Biochemist: The target is a PIN family toxin component of a toxin-antitoxin system from a Chlorobiales bacterium.

Target sequence: MKNYQIVVDTNVVISGVRSKDGASALLLERIGQANFTLNISIQLFLEYEEKLHEKTNLEKDEIEKLLAFIFGHATIYESVTRRRPLLSDADDEMIAELALEAKCDAIVTYNKRHFKEIEKFGIEVLNAKECLQQIGVIT

Starting nanobody, numbered sequentially: EVQLVESGGGQVETGGSLRLSCQASGSISSFSMMAWFRQRPGKEREFVATIFGLTGVTTYGSSVKGRFTISRDNAKSTVYLQMNSLKPEDTAVYYCYATEGGEKSWGQGTQVTVSS

Modelled complex:
């Protein structure tokens, strides 16, 4: 059975750590379950690590446990085909290129307008709540 | 800044083995992860293997899985890459990488050349 394929923008991961009762936290808790598949690149994973250290109050061991959990349950892309820039922000471009390479159904982000151009390639741009609704975790 | 120094590179025939070492200037028990990357001729730097500091979880690039093994010795502040069944496409400069508290450290690299 084909799972829903997503890429999760770093701001969703940060939000999920900062607010345990929100949609982002629930999405993170569902990683590794049957509702969807998380796709990451090594570059995106390193950004997760950097921003978790910068923007959260998690201790080093808590960050490592979260990252190990994500890395152990996600589909990992070692390299992503470089394309001509589609977007103005390099970090957003990295996420868009990954979504195209992985043939994702959606990018999950709180900066939806940054990814408007990617929708023409058949990739939905959703926040965490919308993603959870799409995969049937919530109504 | 933590210094990382790679060693163990060299020339080997197809099917051979090499063991790379990465010596850190300080304790590696404080690192969230250590990894090996490589840069093949004319290519961008790519992921090879990683090991996490607390959990010891390892993950490998698809082209090396089953052939390469990452390990560590915390007492020696050293991370290893055992490379078996080497192929010409494994020819690259291999870089040690580590993160600690959001800081990123790269080694200067060690050349591995696999001859046919």
């Amino acid at each position: 059975m084909k799972n829903y394929q997503i890429v999760v923008d770093t701001n969703v991961v940060i939000s999920g750590v900062r607010s345990k009762d929100g949609a982002s936290a629930l999405l993170l808790e569902r990683i590794g379950q049957a509702n969807f598949t998380l796709n990451i690149s090594i570059q995106l994973f390193l950004e997760y690590e950097e921003k978790l250290h910068e923007k959260t109050n998690l201790e080093k061991d808590e960050i490592e446990k979260l990252l190990a959990f994500i890395f152990g349950h996600a589909t990992i892309y070692e390299s992503v085909t470089r394309r001509r820039p589609l977007l103005s922000d390099a970090d957003d471009e990295m996420i868009a290129e990954l979504a195209l390479e992985a043939k994702c159904d959606a990018i999950v982000t709180y900066n939806k307008r940054h990814f408007k151009e990617i929708e023409k390639f058949g990739i939905e741009v959703l926040n965490a709540k919308e993603c959870l609704q799409q995969i049937g975790v919530i109504t | 800044e933590v210094q990382l120094v790679e060693s163990g590179g060299g020339q080997v025939e197809t099917g051979g083995s090499l063991r790379l070492s990465c010596q850190a200037s300080g304790s590696i028990s404080s690192f969230s992860m250590m990894a090996w990357f490589r840069q093949r001729p004319g290519k961008e730097r790519e992921f090879v293997a990683t090991i996490f500091g607390l959990t010891g979880v390892t993950t490998y690039g698809s082209s090396v899985k089953g052939r390469f093994t990452i390990s560590r010795d915390n007492a020696k502040s050293t991370v290893y890459l055992q490379m078996n069944s080497l192929k010409p496409e494994d020819t690259a400069v291999y870089y040690c990488y580590a993160t600690e508290g959001g800081e990123k450290s790269w080694g200067q690299g060690t050349q591995v050349t696999v001859s046919s």

Structural biologist: The structures, and every verdict on whether binding rises, falls or holds, are computed rather than measured.

Biochemist: What happens with the binder's Phe52 to Arg in CDR2 and Thr99 to Asn in CDR3?

Structural biologist: The variant is predicted to bind worse. Phe52 rests against the target's helical residues Phe45, Glu64, Leu67 and Ala68, while Thr99 has no consistent partner. No reliable complex emerges afterwards. Charge on that largely hydrophobic patch is a plausible cause, though the replacements aren't separated.

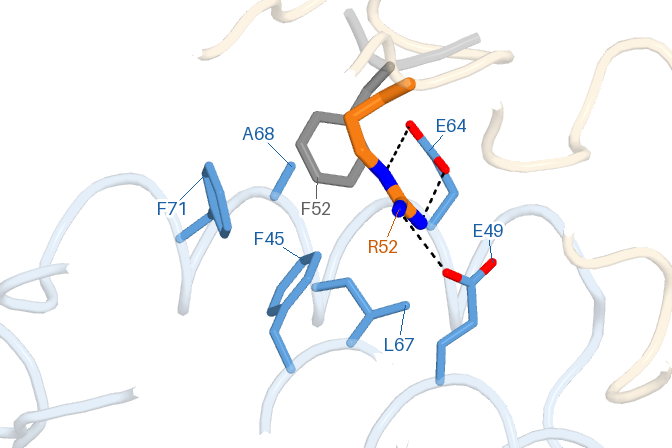
Phe52 to Arg near the target's Phe45, Leu67 and Ala68, with the old side chain gray, the new one orange and target residues blue. Throughout, dashed lines are the polar contacts of just the one model drawn; the text counts only contacts that most of the models share.

Biochemist: And Lys104 to His in CDR3?

Structural biologist: That is predicted to be tolerated. Lysine makes no lasting contact and histidine only grazes the target's Leu46, so we keep the starting design.

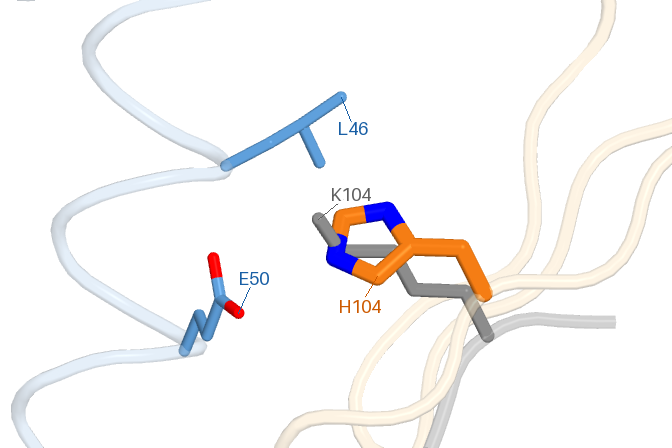
Lys104 to His beside the target's Leu46 and Glu50.

Biochemist: What about Phe31 to Met in CDR1, with Phe52 to Ser?

Structural biologist: The pair is predicted to be damaging, and its placement is uncertain. Phe31 has no regular target contact, so I suspect position 52, where small, polar serine cannot cover what the ring covers.

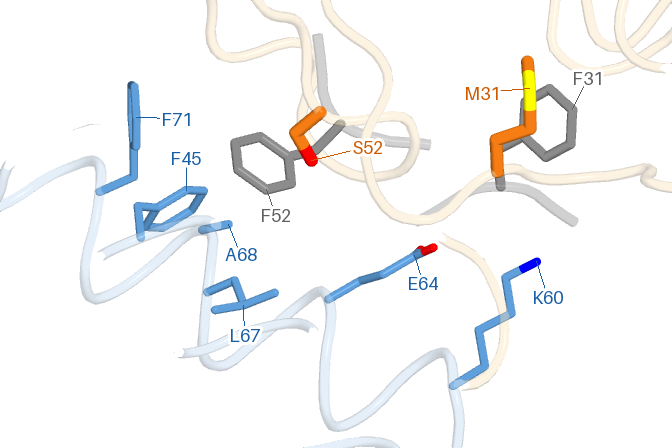
Phe52 to Ser and Phe31 to Met, with the target's Phe45, Glu64 and Leu67.

Biochemist: Ser30 to Pro in CDR1, together with Val57 to His in CDR2?

Structural biologist: This variant is predicted to bind worse, with no trustworthy arrangement on the target. Ser30 has no stable partner and Val57 just brushes the target's Ala68, so lost contacts explain little. Proline might distort its loop, or histidine might fit poorly.

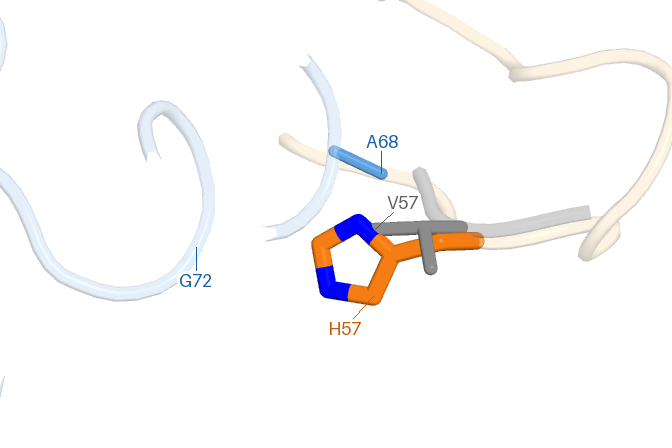
Val57 to His near the target's Ala68 and Gly72.

Biochemist: How does Val57 to Asp fare alone?

Structural biologist: It is predicted to bind better and becomes the working design. Like valine, aspartate only skims the target's Ala68, so the contacts don't explain the gain.

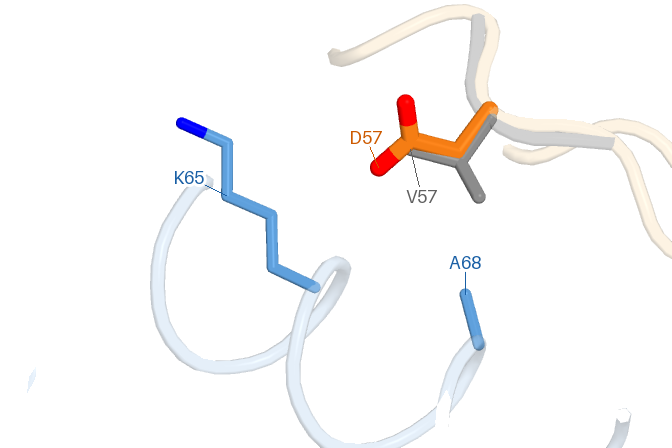
Val57 to Asp near the target's Lys65 and Ala68, with the old binder laid onto the new pose.

Biochemist: What do Gly102 to Arg and Lys104 to Gln do in CDR3?

Structural biologist: Together they are predicted to be advantageous, and both join the working design. Glycine has no steady partner, whereas Arg102 lies against the target's Leu46 and forms a salt bridge with its Glu50. Gln104 also settles onto Leu46, which lysine only grazes in the preceding design. Arginine's long stem and charged tip seem suited to a leucine near an acid, but the credit can't be divided.

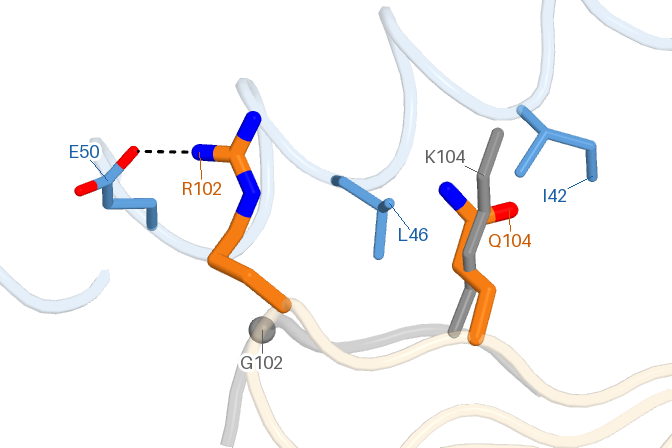
Gly102 to Arg and Lys104 to Gln, with the target's Leu46 and Glu50.

Biochemist: Next, Phe52 to Met, Gly53 to Ala and Arg102 to Asn?

Structural biologist: That combination is predicted to bind much worse. Met52 keeps the ring's partners, and Ala53, like glycine, scarcely reaches the target's Glu64. Shorter, neutral Asn102 loses the Glu50 salt bridge and most of the contact with Leu46. That is the clearest loss, although the CDR2 replacements could contribute.

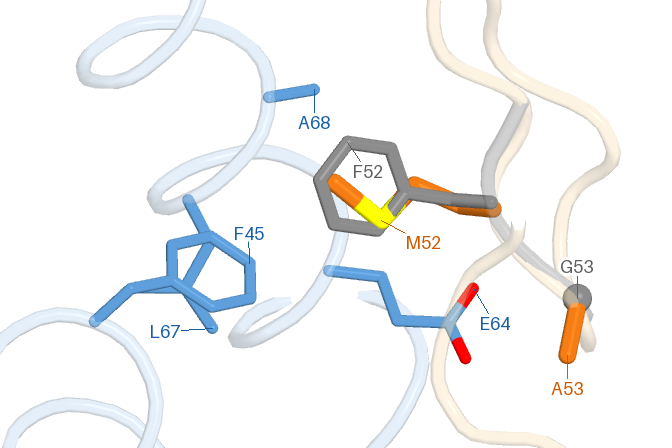
Phe52 to Met and Gly53 to Ala, with the target's Phe45, Glu64, Leu67 and Ala68.

Biochemist: And Leu54 to Arg in CDR2, with Thr99 to Asn and Glu100 to Arg in CDR3?

Structural biologist: This variant is predicted to bind far better, and all three enter the working design. Arg54 retains leucine's contacts with the target's Lys60 and Glu64, including the backbone hydrogen bond to Glu64, but leaves Asp61. Asn99 touches the target's Leu46, as threonine does by this stage, and adds a hydrogen bond to Glu49. Position 100 stays unengaged, while the binder's framework Trp106 gains contact with the target's Ile42. The new hydrogen bond may help, as may extra positive charge near an acidic surface.

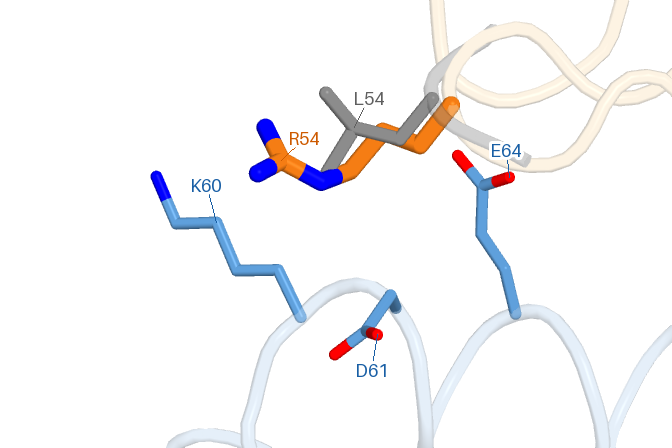
Leu54 to Arg beside the target's Lys60, Asp61 and Glu64.

Biochemist: What follows from Ser32 to Lys in CDR1, Phe52 to Pro and Asn99 to Tyr?

Structural biologist: They are predicted to be severely damaging, leaving no dependable pose. In the working design, Ser32 and Asn99 both hydrogen-bond to the target's Glu49, and Phe52 now also reaches its Phe71. Larger side chains could crowd Glu49, and proline removes the aromatic ring, so any of these could be responsible.

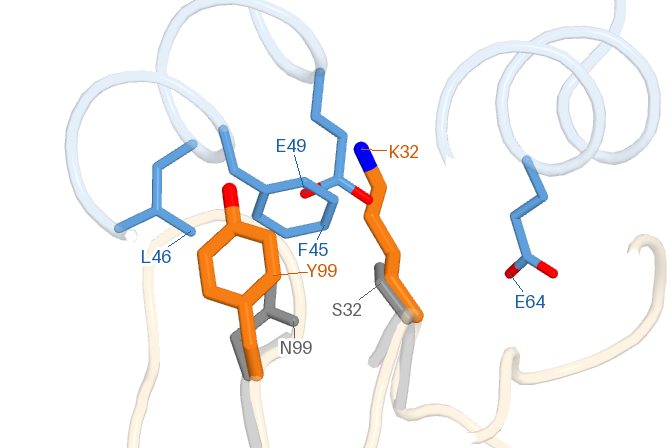
Asn99 to Tyr and Ser32 to Lys near the target's Phe45, Leu46 and Glu49, with the variant laid onto the earlier design's pose.

Biochemist: What about Asn99 to Leu by itself?

Structural biologist: Leucine is predicted to bind worse. It touches the target's Phe45 as well as Leu46, but cannot hydrogen-bond to Glu49. The binder's Ser32 also loses its bond to Glu49, while its Met33 and Phe37 lose contact with Phe45 and Ile42, respectively. I infer that asparagine's amide helps seat the surrounding interface.

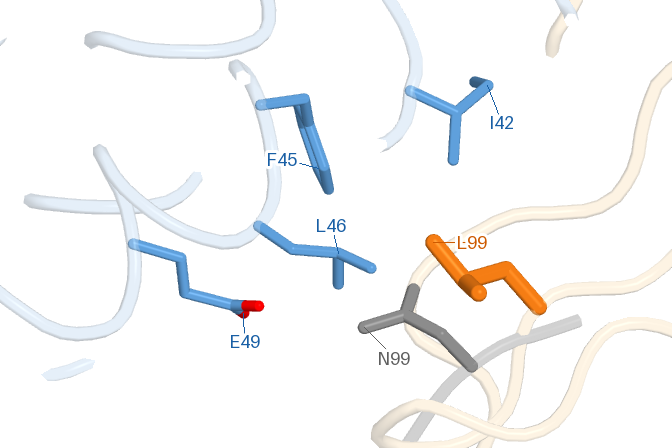
Asn99 to Leu among the target's Ile42, Phe45, Leu46 and Glu49.

Biochemist: Phe31 to Leu and Met34 to Ile, both in CDR1?

Structural biologist: These are predicted to be tolerated, and the working design stands. Either residue at 31 only brushes the target's Glu64, and neither residue at 34 holds a target contact.

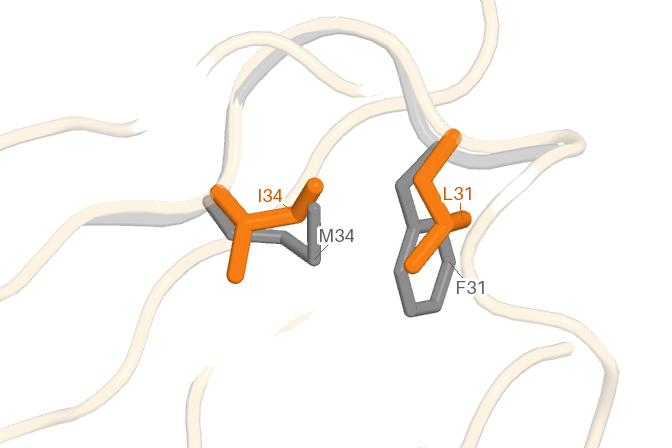
Phe31 to Leu and Met34 to Ile, with no target residue close enough to draw.

Biochemist: How about Arg54 to Lys with Asn99 to Lys?

Structural biologist: The variant is predicted to bind much worse and cannot be placed reliably. Lys54 conserves arginine's charge beside the target's Lys60 and Glu64, so I suspect position 99 more. Although lysine could pair with the target's Glu49, it may be too long for asparagine's niche.

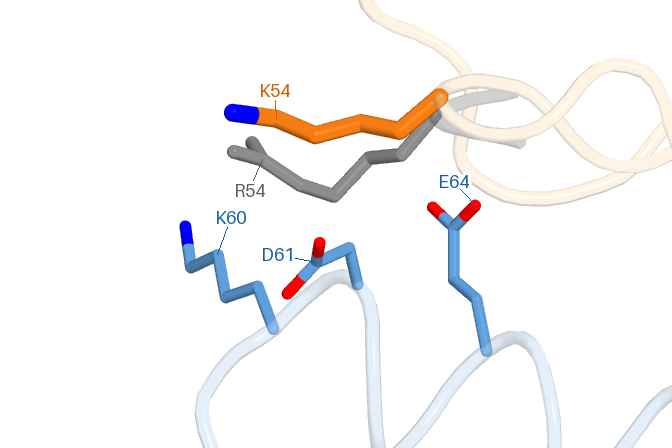
Arg54 to Lys near the target's Lys60, Asp61 and Glu64.

Biochemist: And Phe31 to Leu with Glu103 to Val in CDR3?

Structural biologist: Predicted binding is essentially unchanged, and neither is kept. Position 31 gives up a marginal touch on the target's Glu64, and 103 has no lasting partner before or after.

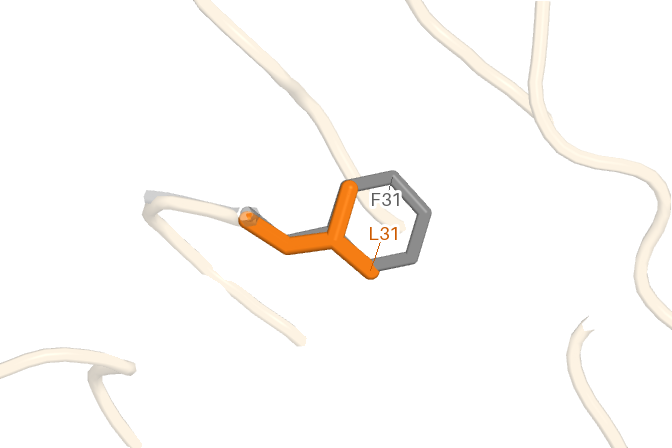
Phe31 to Leu, with no target residue near enough to show.

Biochemist: What of Asn99 to Arg and Gln104 to Thr?

Structural biologist: This pair is predicted to be strongly damaging, with no credible complex. Both original residues contact the target's Leu46, and Asn99 bonds to Glu49. Arginine may be too bulky there, and threonine may fall short of Leu46.

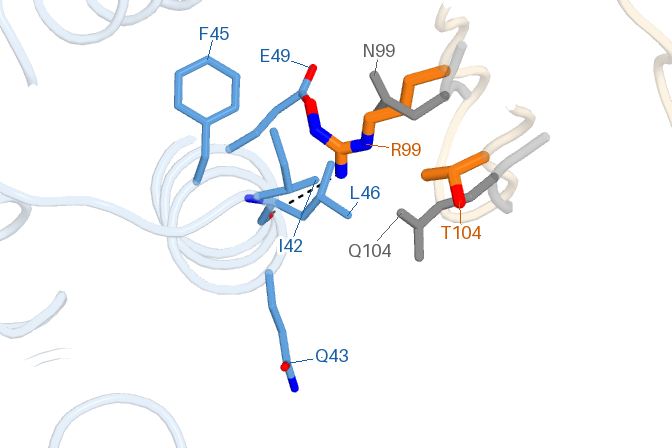
Asn99 to Arg and Gln104 to Thr, with the target's Phe45, Leu46 and Glu49.

Biochemist: Met34 to Thr, Arg54 to Ser and Glu103 to Arg?

Structural biologist: The set is predicted to be tolerated, but isn't carried forward. Ser54 keeps the target's Lys60 contact and the backbone bond to Glu64, trading packing against Glu64 for another hydrogen bond. Positions 34 and 103 remain unengaged, and the binder's Phe52 loses the target's Phe71. Arginine therefore seems dispensable at 54, at least in this combination.

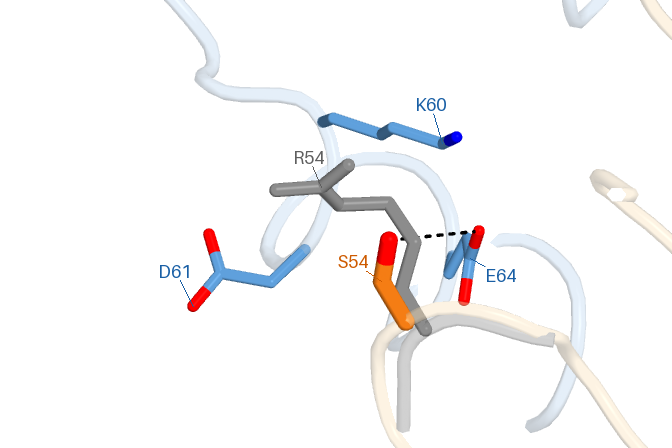
Arg54 to Ser beside the target's Lys60, Asp61 and Glu64.

Biochemist: And Phe52 to Pro with Thr55 to Asp in CDR2?

Structural biologist: It is predicted to bind far worse. The binder adopts a different pose, with Pro52 leaving the hydrophobic patch for the target's loop residue Glu78. Thr55 hydrogen-bonds to the target's Glu64 through backbone and side chain and nestles against Glu64 and Lys65, whereas Asp55 holds no contact. Losing the ring and putting an acid beside Glu64 could both contribute.

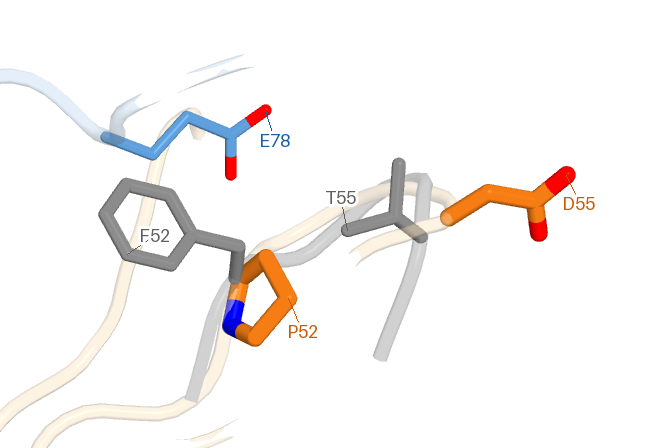
Phe52 to Pro and Thr55 to Asp with the target's Glu78, the old binder laid onto the new pose.

Biochemist: Which design comes out best overall?

Structural biologist: The working design, carrying Leu54 to Arg, Val57 to Asp, Thr99 to Asn, Glu100 to Arg, Gly102 to Arg and Lys104 to Gln. It is predicted to bind far better than the start, with a confidently modelled interface.

Final sequence: EVQLVESGGGQVETGGSLRLSCQASGSISSFSMMAWFRQRPGKEREFVATIFGRTGDTTYGSSVKGRFTISRDNAKSTVYLQMNSLKPEDTAVYYCYANRGREQSWGQGTQVTVSS

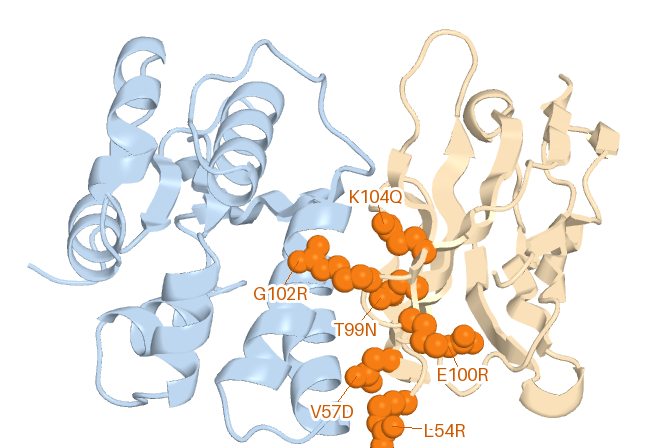
The final complex, with the target pale blue, the binder pale orange and side chains differing from the start as orange spheres.

Biochemist: So what does this target want from a binder?

Structural biologist: The predictions favor hydrophobic coverage bordered by polar contacts to glutamates. The binder's aromatic Phe52 covers the target's Phe45, Leu67, Ala68 and Phe71, helped by Met33, while Phe37, Tyr97 and Trp106 meet the target's Ile42. Compact, polar Ser32 and Asn99 bond to the target's Glu49, and Thr55 and the backbone at 54 bond to Glu64. Long, positive Arg102 pairs with Glu50 and joins Gln104 against Leu46. Aspartate is favored at binder position 57, for unclear reasons, while 31, 34 and 103 appear permissive.

The predictions argue against leucine at 99. Less directly, because other replacements accompany them, they also discourage giving up Phe52 or Arg102, putting long or bulky side chains at 99, and placing an acid at 55.